The target is the nicotinamidase from Asaia: MVPALQNPARTALIIVDVQNDFLPGGALAVPEGDLILPPMNQLVRQEFAAIIATRDWHPAAHVSFISEGGPWPVHCVAGTPGADFPSGLDQSRISHIIHKGLDPACDSYSGFFDNERRHSTGLDALLHGLDIEHVLLAGLALDFCVRATAQDASQLGFNTTLALSASRGIAADPCPCLEELRKIGVTIATD

The starting binder is an antibody Fv: VH: QVQLVQSGAEVKKPGSSVKVSCKASGGSINNDIVSWVRQAPGQGLEYLGYIWPNYYYINYNEKFKGRVTITADKSTSTAYMELSSLRSEDTAVYYCARRSMKLDSSGVRPYVWGQGTMVTVSS VL: DVVMTQSPLSLPVTLGQPASISCRSSQSLDDEDGNRVLNWFQQRPGQSPRRLIYKISNLDSGVPDRFSGSGSGTDFTLKISRVEAEDVGVYYCMQRNWNTETFGQGTKLEIK

Computed backbone of the complex, before any changes:
Amino acid sequence: MVPALQNPARTALIIVDVQNDFLPGGALAVPEGDLILPPMNQLVRQEFAAIIATRDWHPAAHVSFISEGGPWPVHCVAGTPGADFPSGLDQSRISHIIHKGLDPACDSYSGFFDNERRHSTGLDALLHGLDIEHVLLAGLALDFCVRATAQDASQLGFNTTLALSASRGIAADPCPCLEELRKIGVTIATD
Amino acid sequence: QVQLVQSGAEVKKPGSSVKVSCKASGGSINNDIVSWVRQAPGQGLEYLGYIWPNYYYINYNEKFKGRVTITADKSTSTAYMELSSLRSEDTAVYYCARRSMKLDSSGVRPYVWGQGTMVTVSS
Amino acid sequence: DVVMTQSPLSLPVTLGQPASISCRSSQSLDDEDGNRVLNWFQQRPGQSPRRLIYKISNLDSGVPDRFSGSGSGTDFTLKISRVEAEDVGVYYCMQRNWNTETFGQGTKLEIK
């Protein structure tokens, strides 16, 4: 069950961090994260002006890793299988890939800006160049990278919708995250 | 410069519960890892769990899962640990400890402890 | 399910002499993915613990350079090159990954 599409000529699908390391068996597994793949594959078959994927793309030593004082196990190291899209994701209609978290000194949960808001990923400029007015977001993790991307999309003036059926979070209870997103004008689509 | 101030000592009966607070001053704990660790009299340190308040992300030591509840109030920058079904073995000093997610000017992630809260469980 | 074992559990030392504390983990902390870290803490009498050393060998802010840490794999060492009266207390090693923290039993350092 996936949300109905509004005005596909002005809508982009943003697939957030659907990568092997965030799936069951990966280095930083999101609980039941693989369950997003069937509804995501249904979404990518709908008509969009663009389908854009973001990926964590870290150097081998990154500030977010425990060894560098960060909160996470080593994950999504650039060029490794853990950073790849899973084979179960339909990639055939992805037109753009945005890599994030490349700076060893700064993490980037949002697909738009790093966590210190020092550098843009270029996603904002890409969406404006494609005349996008509406973004549909889905992916991993709901309460981290998807949340941060939705917050930035809304603040940048995009009409922002979260596809909940194709999103999973690390926390057992998604409700606090969803309520924060509703408060800033993000539409939560359940189906 | 973040300092952690914990609530005062408590005396509790077996079977009851206790909720210890840990309030940050001089900054926020909302984007930090706040761990809870206890120390029974004459014993070593024992980890209970942690919270990352901004993300509602919580981990518990499996030994205490089902008895410990860790929460936070982001508006007051205060973390809480509640331990239920208290037993005499739960008599301990309970510490909160904060690990910064941000490097300071020296390139170090600050790591600070609260003063501790004595919880005595006696019948 | 890592167990951290310290040796000795009690360490009487003469002022001005070196001290050495061993910490052994039940499984290797050397992980090419960097998923586990080894820290050292000091707890002076009547005080909260404080971190001395993070990531095996890095001194925390304000820690005198007479403290040092070393090791790899399963074996780690905290050294004090010359013990001073203020060094009295209990020393803990601790390993951490992203979801758990495990302390050693502690080593009580005393002045003879």
């Amino acid at each position: 069950m996936v949300p109905a599409l509004q005005n596909p000529a002005r809508t982009a699908l943003i697939i957030v961090d659907v990568q092997n390391d965030f799936l069951p068996g990966g280095a930083l597994a999101v609980p039941e994260g693989d369950l997003i793949l069937p509804p995501m594959n249904q979404l990518v078959r709908q008509e969009f002006a663009a389908i854009i994927a973001t990926r964590d793309w870290h150097p081998a030593a990154h500030v977010s890793f425990i060894s560098e004082g960060g909160p996470w196990p080593v994950h999504c190291v650039a060029g490794t299988p853990g950073a790849d899209f899973p084979s179960g994701l339909d990639q055939s209609r992805i037109s753009h890939i945005i890599h994030k978290g490349l700076d060893p000194a700064c993490d980037s949960y949002s697909g738009f800006f790093d966590n210190e808001r020092r550098h843009s990923t270029g996603l904002d400029a890409l969406l404006h160049g494609l005349d996008i007015e509406h973004v549909l977001l889905a992916g991993l993790a709901l309460d981290f990278c998807v949340r941060a991307t939705a917050q930035d999309a809304s603040q940048l003036g995009f009409n922002t919708t979260l596809a909940l059926s194709a999103s999973r979070g690390i926390a057992a209870d998604p409700c606090p995250c969803l309520e924060e997103l509703r408060k800033i004008g993000v539409t939560i689509a359940t189906d | 410069q973040v300092q952690l101030v914990q609530s005062g000592a408590e005396v509790k009966k077996p079977g009851s519960s206790v909720k210890v607070s840990c309030k940050a001053s001089g900054g926020s704990i909302n984007n930090d890892i706040v761990s809870w660790v206890r120390q029974a009299p004459g014993q070593g340190l024992e980890y209970l769990g942690y919270i990352w308040p901004n993300y509602y992300y919580i981990n518990y030591n499996e030994k205490f899962k089902g008895r410990v509840t860790i929460t936070a109030d982001k508006s007051t920058s205060t973390a809480y640990m509640e331990l239920s079904s208290l037993r005499s073995e739960d008599t301990a000093v309970y510490y909160c400890a904060r690990r910064s997610m941000k490097l300071d000017s020296s390139g170090v992630r600050p790591y600070v402890w609260g003063q501790g809260t004595m919880v005595t469980v006696s019948s | 399910d890592v167990v951290m074992t310290q040796s000795p559990l009690s360490l009487p030392v003469t002022l001005g002499q070196p001290a050495s504390i061993s910490c052994r983990s039940s499984q290797s902390l050397d992980d090419e993915d960097g998923n586990r870290v080894l820290n050292w803490f000091q707890q002076r009498p009547g005080q909260s613990p404080r971190r001395l050393i993070y990531k095996i060998s890095n001194l925390d802010s304000g820690v005198p350079d007479r403290f040092s840490g070393s090791g790899s794999g399963t074996d780690f060492t905290l050294k004090i090159s010359r013990v001073e009266a203020e060094d009295v207390g209990v020393y803990y090693c601790m390993q951490r990954n992203w979801n758990t923290e495990t302390f050693g039993q502690g080593t009580k350092l005393e002045i003879k």

Heavy and light chain residues carry the prefixes H: and L:, target residues have no prefix, and numbering is sequential along each chain. The site consists mostly of target loops, including the stretch from Val63 to Val74 and the aromatic residues Tyr109 and Phe144, while helices supply Arg147, Pro176 and Glu180. All structures and effects on binding here are computational predictions, not measurements. Each mutant is compared with the template, the best design up to that point.

What happens on mutating L:Asn35 to Arg? The asparagine rests against Pro73 and hydrogen-bonds to the Val74 backbone.

Prediction: The mutation is expected to hurt binding badly, and no reliable pose emerges. Arginine may be too long for a position so near the target backbone.

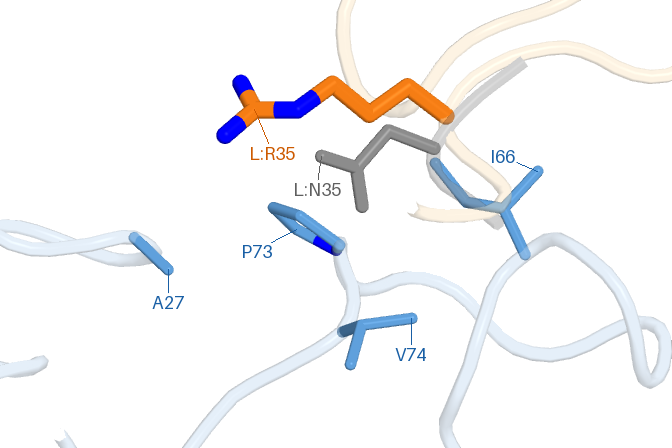
L:Asn35 to Arg near Ile66, Pro73 and Val74, with the old side chain gray, the new one orange and target residues blue. Each close-up shows one of several predicted models, with close polar atoms joined by dashes; the text counts only contacts that most of the models share.

H:Arg109 hydrogen-bonds to the backbone of Val63, Glu68 and Gly69. What does H:Arg109 to Tyr do?

Prediction: Predicted binding is greatly reduced, and the binder's placement becomes uncertain. Tyrosine probably cannot replace a guanidinium group that donates hydrogen bonds to several carbonyls at once.

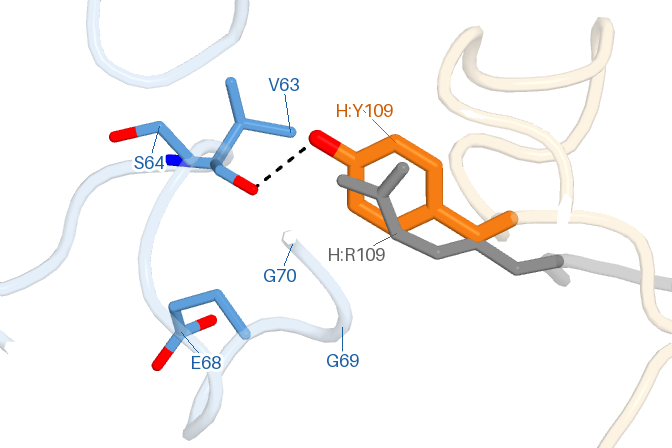
H:Arg109 to Tyr beside Val63, Glu68 and Gly69.

How does H:Tyr55 to Lys fare, given that the ring lies against Tyr109 and Phe144?

Prediction: It is predicted to destabilize the complex severely, leaving the new contacts unresolved. A flexible, charged chain is likely a poor partner for these aromatics.

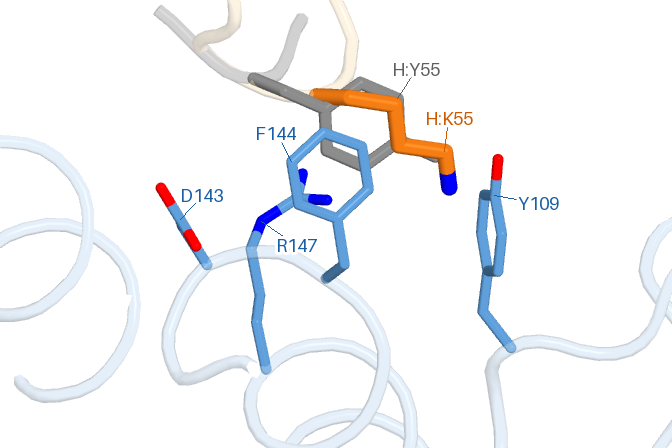
H:Tyr55 to Lys with Tyr109, Phe144 and Arg147.

L:Lys55 forms a salt bridge with Glu68 and a hydrogen bond to the Ser67 backbone. What follows from L:Lys55 to Glu?

Prediction: Binding is predicted to weaken, with no dependable pose. The charge reversal presumably turns attraction to Glu68 into repulsion.

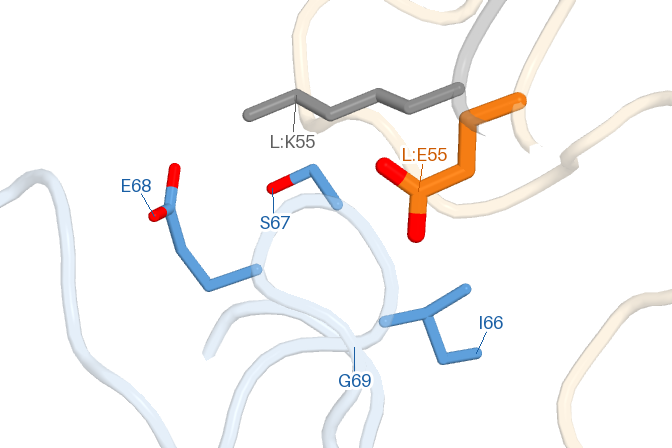
L:Lys55 to Glu beside Ser67 and Glu68.

L:Asp33 touches Val74. What is the effect of L:Asp33 to Gln?

Prediction: Predicted binding is essentially unchanged, so the template stays. Glutamine also touches Val74, suggesting that this contact needs no charge. Elsewhere, H:Arg99 gains a hydrogen bond to the Gly69 backbone.

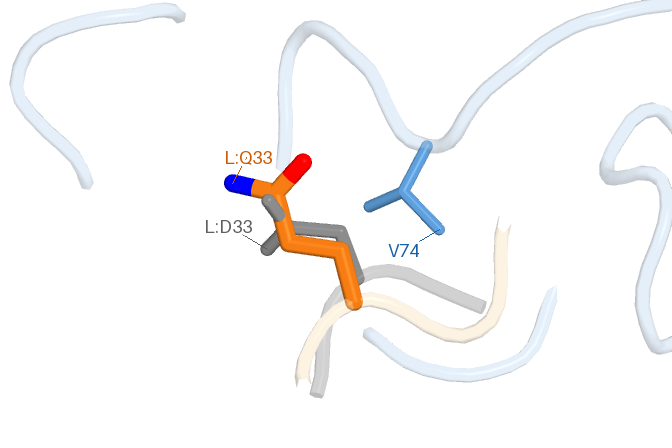
L:Asp33 to Gln next to Val74.

What about L:Gly34 to Glu, where glycine shares a backbone-to-backbone hydrogen bond with Ser67?

Prediction: A large loss of binding is expected, and the mutant cannot be placed with confidence. A side chain may crowd Ser67 or disfavor a loop shape that glycine allows.

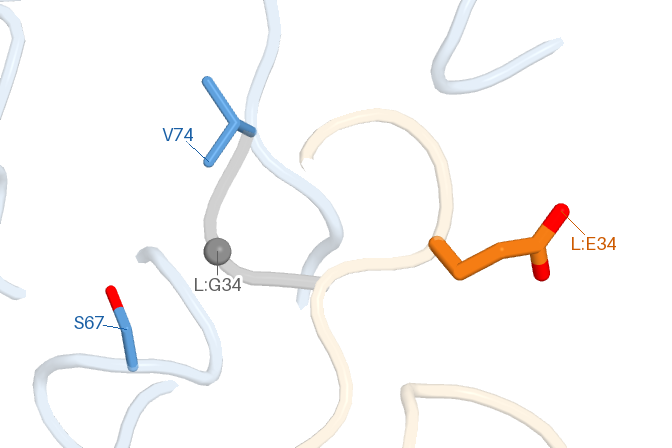
L:Gly34 to Glu, overlaid on the template's pose, with Ser67 and Val74.

How does H:Arg109 to Phe affect the complex, given the arginine's bonds to the Val63, Glu68 and Gly69 backbone?

Prediction: It is predicted to be strongly destabilizing and yields no trustworthy structure. Phenylalanine's side chain donates no hydrogen bonds, so this and the tyrosine result suggest that bulk cannot replace them.

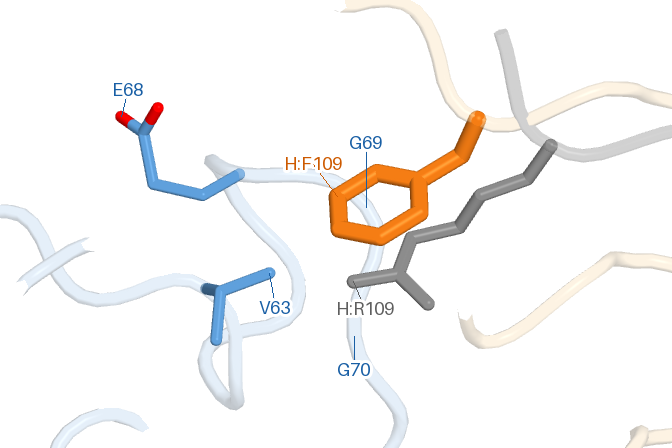
H:Arg109 to Phe with Val63, Glu68 and Gly69.

L:Gly34 to Asp puts a shorter acid on the residue that bonds to the Ser67 backbone. What results?

Prediction: Predicted binding is again sharply reduced, and the pose is unclear. Both acids fare alike, which fits a need for glycine, although their negative charge could also be responsible.

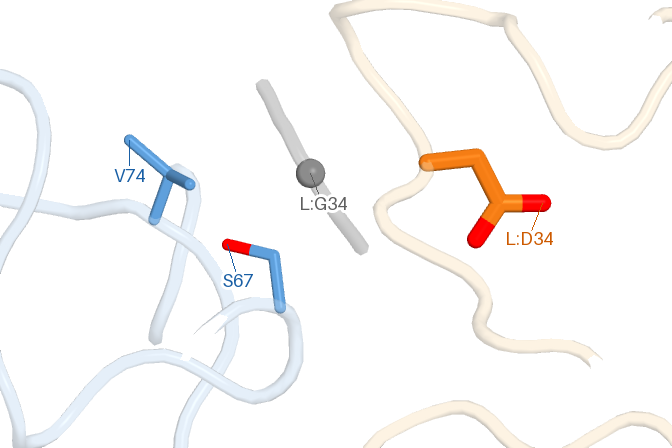
L:Gly34 to Asp, overlaid on the template's pose, with Ser67 and Val74.

What does L:Lys55 to Tyr do, replacing the partner of Ser67 and Glu68 with a neutral ring?

Prediction: It is expected to hurt binding greatly, and its contacts cannot be assigned. Neither tyrosine nor glutamate can keep the salt bridge, so the positive charge probably matters.

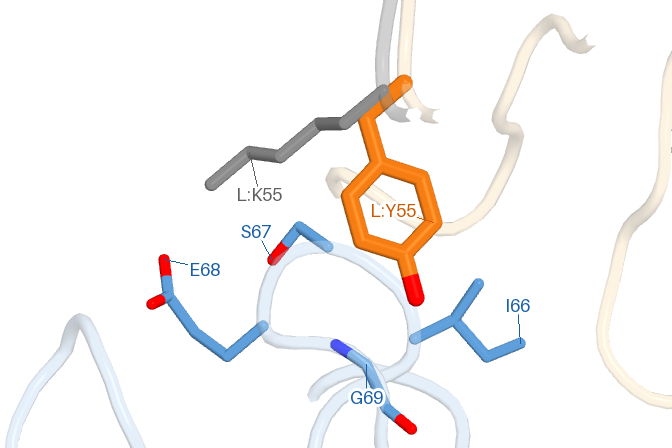
L:Lys55 to Tyr near Ser67 and Glu68.

H:Asn54 hydrogen-bonds through its backbone to Arg147. How does H:Asn54 to Glu fare?

Prediction: Predicted binding is improved, and this mutant becomes the template. The glutamate forms a salt bridge with Arg147, which now also lies against H:Tyr55. Pairing the target's positive charge with an acid is the likely benefit.

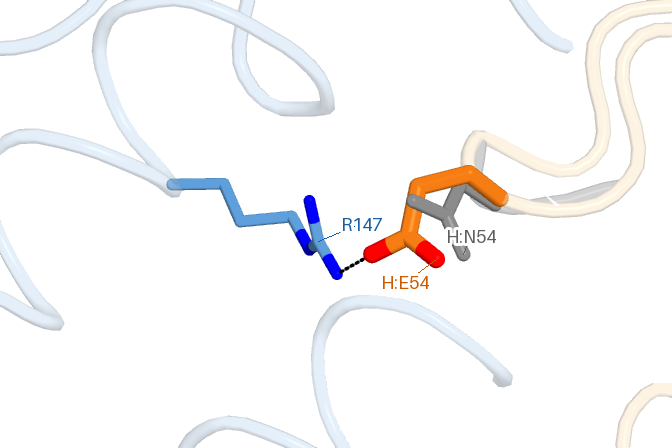
H:Asn54 to Glu beside Arg147.

With H:Tyr55 now contacting Tyr109, Phe144 and Arg147, what comes of H:Tyr55 to Ile?

Prediction: The mutation is predicted to weaken binding drastically, with no settled pose. Hydrophobicity alone seems insufficient, perhaps because a branched chain lacks the ring's reach and flat face.

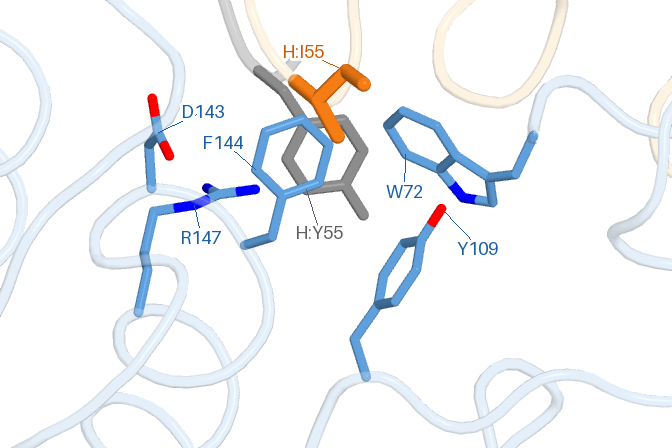
H:Tyr55 to Ile among Trp72, Tyr109, Phe144 and Arg147.

In this template, L:Asn35 touches Pro73 and Val74 and bonds to the latter's backbone. What does L:Asn35 to Ile do?

Prediction: The complex is predicted to be far less stable, and its geometry is uncertain. Isoleucine is similar in size but lacks the amide, pointing to the hydrogen bond as important.

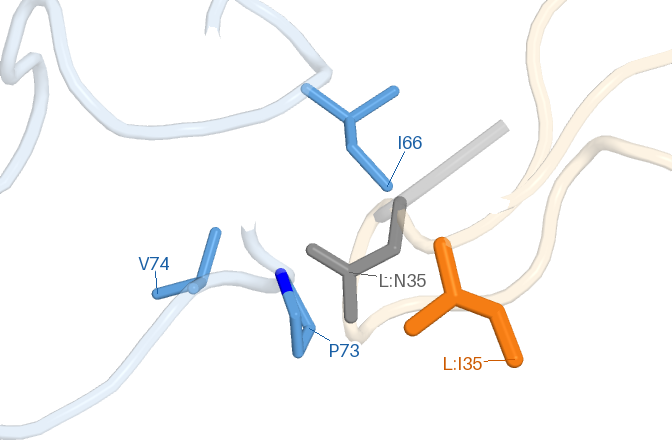
L:Asn35 to Ile with Ile66, Pro73 and Val74.

And L:Asn35 to Met, which brings a flexible, unbranched chain to the same contacts with Pro73 and Val74?

Prediction: Predicted binding is much reduced. Methionine still meets Pro73 but loses Val74, hydrogen bond included. All three replacements suggest that a compact polar group belongs here.

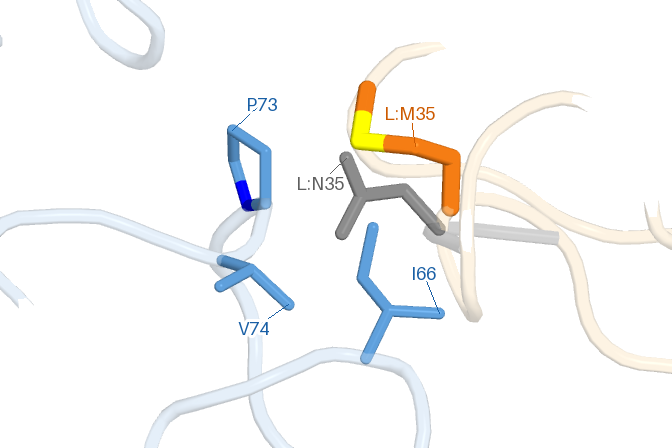
L:Asn35 to Met with Ile66, Pro73 and Val74.

L:Trp98 sits against Ile66, Trp72 and Pro73. What is the effect of L:Trp98 to Glu?

Prediction: It is predicted to strengthen binding greatly and is carried into the template. Glutamate keeps the Trp72 and Pro73 contacts but leaves Ile66. Elsewhere, H:Lys102 meets Glu116, L:Arg96 bonds to the Gly69 backbone, and L:Lys55 settles against Glu68 while losing its bond to Ser67. Removing the bulky indole may let neighboring loops seat better, though the contacts do not establish the cause.

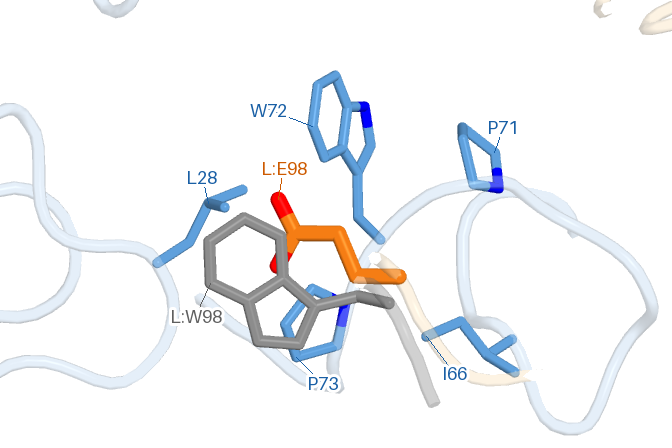
L:Trp98 to Glu near Ile66, Trp72 and Pro73.

L:Arg36 only grazes Ile66 and Ser67. What follows from L:Arg36 to Tyr?

Prediction: The mutation is expected to be about neutral for binding and is not kept. Tyrosine stays just as peripheral, which probably explains the tolerance, even though H:Arg109 loses its bond to the Glu68 backbone.

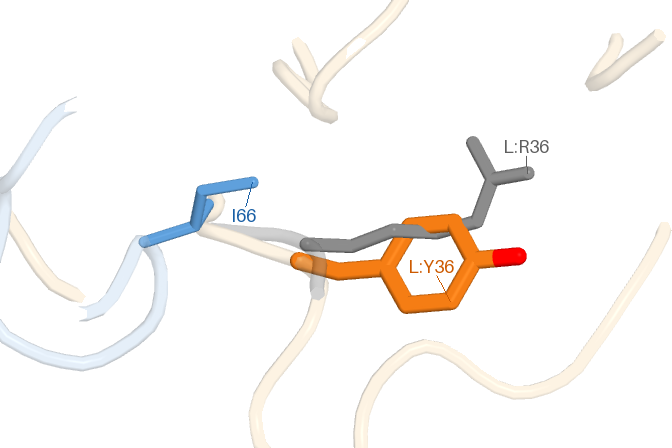
L:Arg36 to Tyr near Ile66.

L:Asn97 makes only slight contact with Ile66. How does L:Asn97 to Phe fare?

Prediction: Predicted binding is reduced. Phenylalanine finds no lasting target contact, L:Arg96 loses its bonds to the Gly69 and Gly70 backbone, and L:Glu98 leaves Pro73, although H:Arg99 gains a bond to Gly69. The ring may act indirectly by shifting CDR-L3.

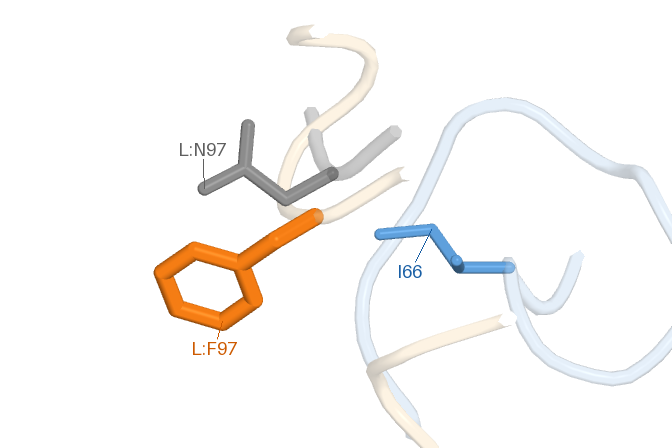
L:Asn97 to Phe near Ile66.

What does H:Tyr55 to Glu do, placing an acid where the ring meets Tyr109, Phe144 and Arg147?

Prediction: It is expected to hurt binding severely. The glutamate retains Phe144 and forms a salt bridge with Arg147, but loses Tyr109. Among other shifts, the bridges from H:Glu54 to Arg147 and H:Lys74 to Glu180 disappear, so the new pairing seems merely to displace an existing one. Together with lysine and isoleucine, this suggests a need for the aromatic ring.

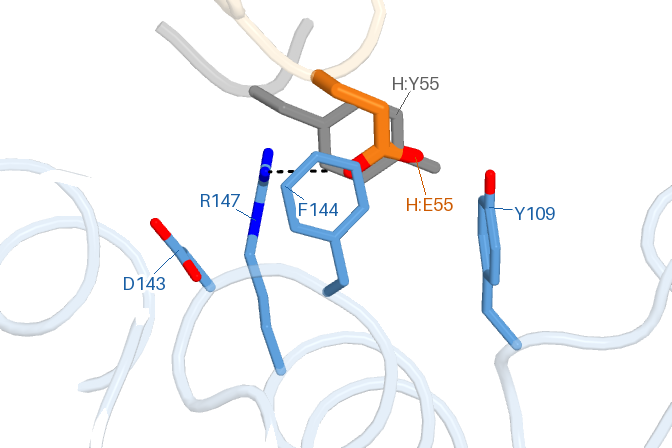
H:Tyr55 to Glu with Tyr109, Phe144 and Arg147.

The best design of the series combines H:Asn54 to Glu with L:Trp98 to Glu. Its interface is confidently modelled, and its predicted binding is greatly improved over the start.

Its sequence is: VH: QVQLVQSGAEVKKPGSSVKVSCKASGGSINNDIVSWVRQAPGQGLEYLGYIWPEYYYINYNEKFKGRVTITADKSTSTAYMELSSLRSEDTAVYYCARRSMKLDSSGVRPYVWGQGTMVTVSS VL: DVVMTQSPLSLPVTLGQPASISCRSSQSLDDEDGNRVLNWFQQRPGQSPRRLIYKISNLDSGVPDRFSGSGSGTDFTLKISRVEAEDVGVYYCMQRNENTETFGQGTKLEIK

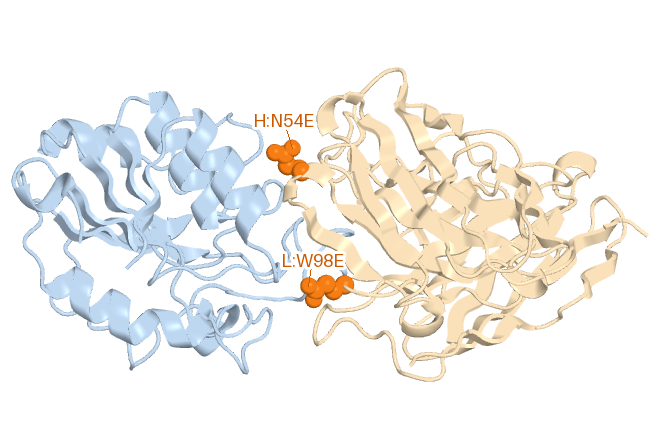
The final complex, with the target pale blue, the binder pale orange, and H:Glu54 and L:Glu98 as orange spheres.

Against this target, the predictions favor an aromatic CDR-H2, with H:Trp52, H:Tyr55 and H:Tyr57 covering Trp72, Tyr109 and Phe144. They also favor complementary charges: H:Glu54 for Arg147 and L:Lys55 for Glu68, accompanied in the model by H:Lys74 at Glu180 and H:Lys102 at Glu116. The backbone from Val63 to Val74 is best served by the hydrogen bonds of H:Arg109, L:Asn35 and L:Gly34, probably helped by L:Arg96. Beside Trp72 and Pro73, L:Glu98 is preferred to tryptophan.

L:Asp33 and L:Arg36 each tolerate the one replacement tried. The predictions argue against removing the H:Tyr55 ring or the L:Lys55 charge, putting an acid at L:Gly34 or a bulky ring at L:Asn97, and trading the backbone-binding side chains of H:Arg109 and L:Asn35 for hydrophobic or oversized ones.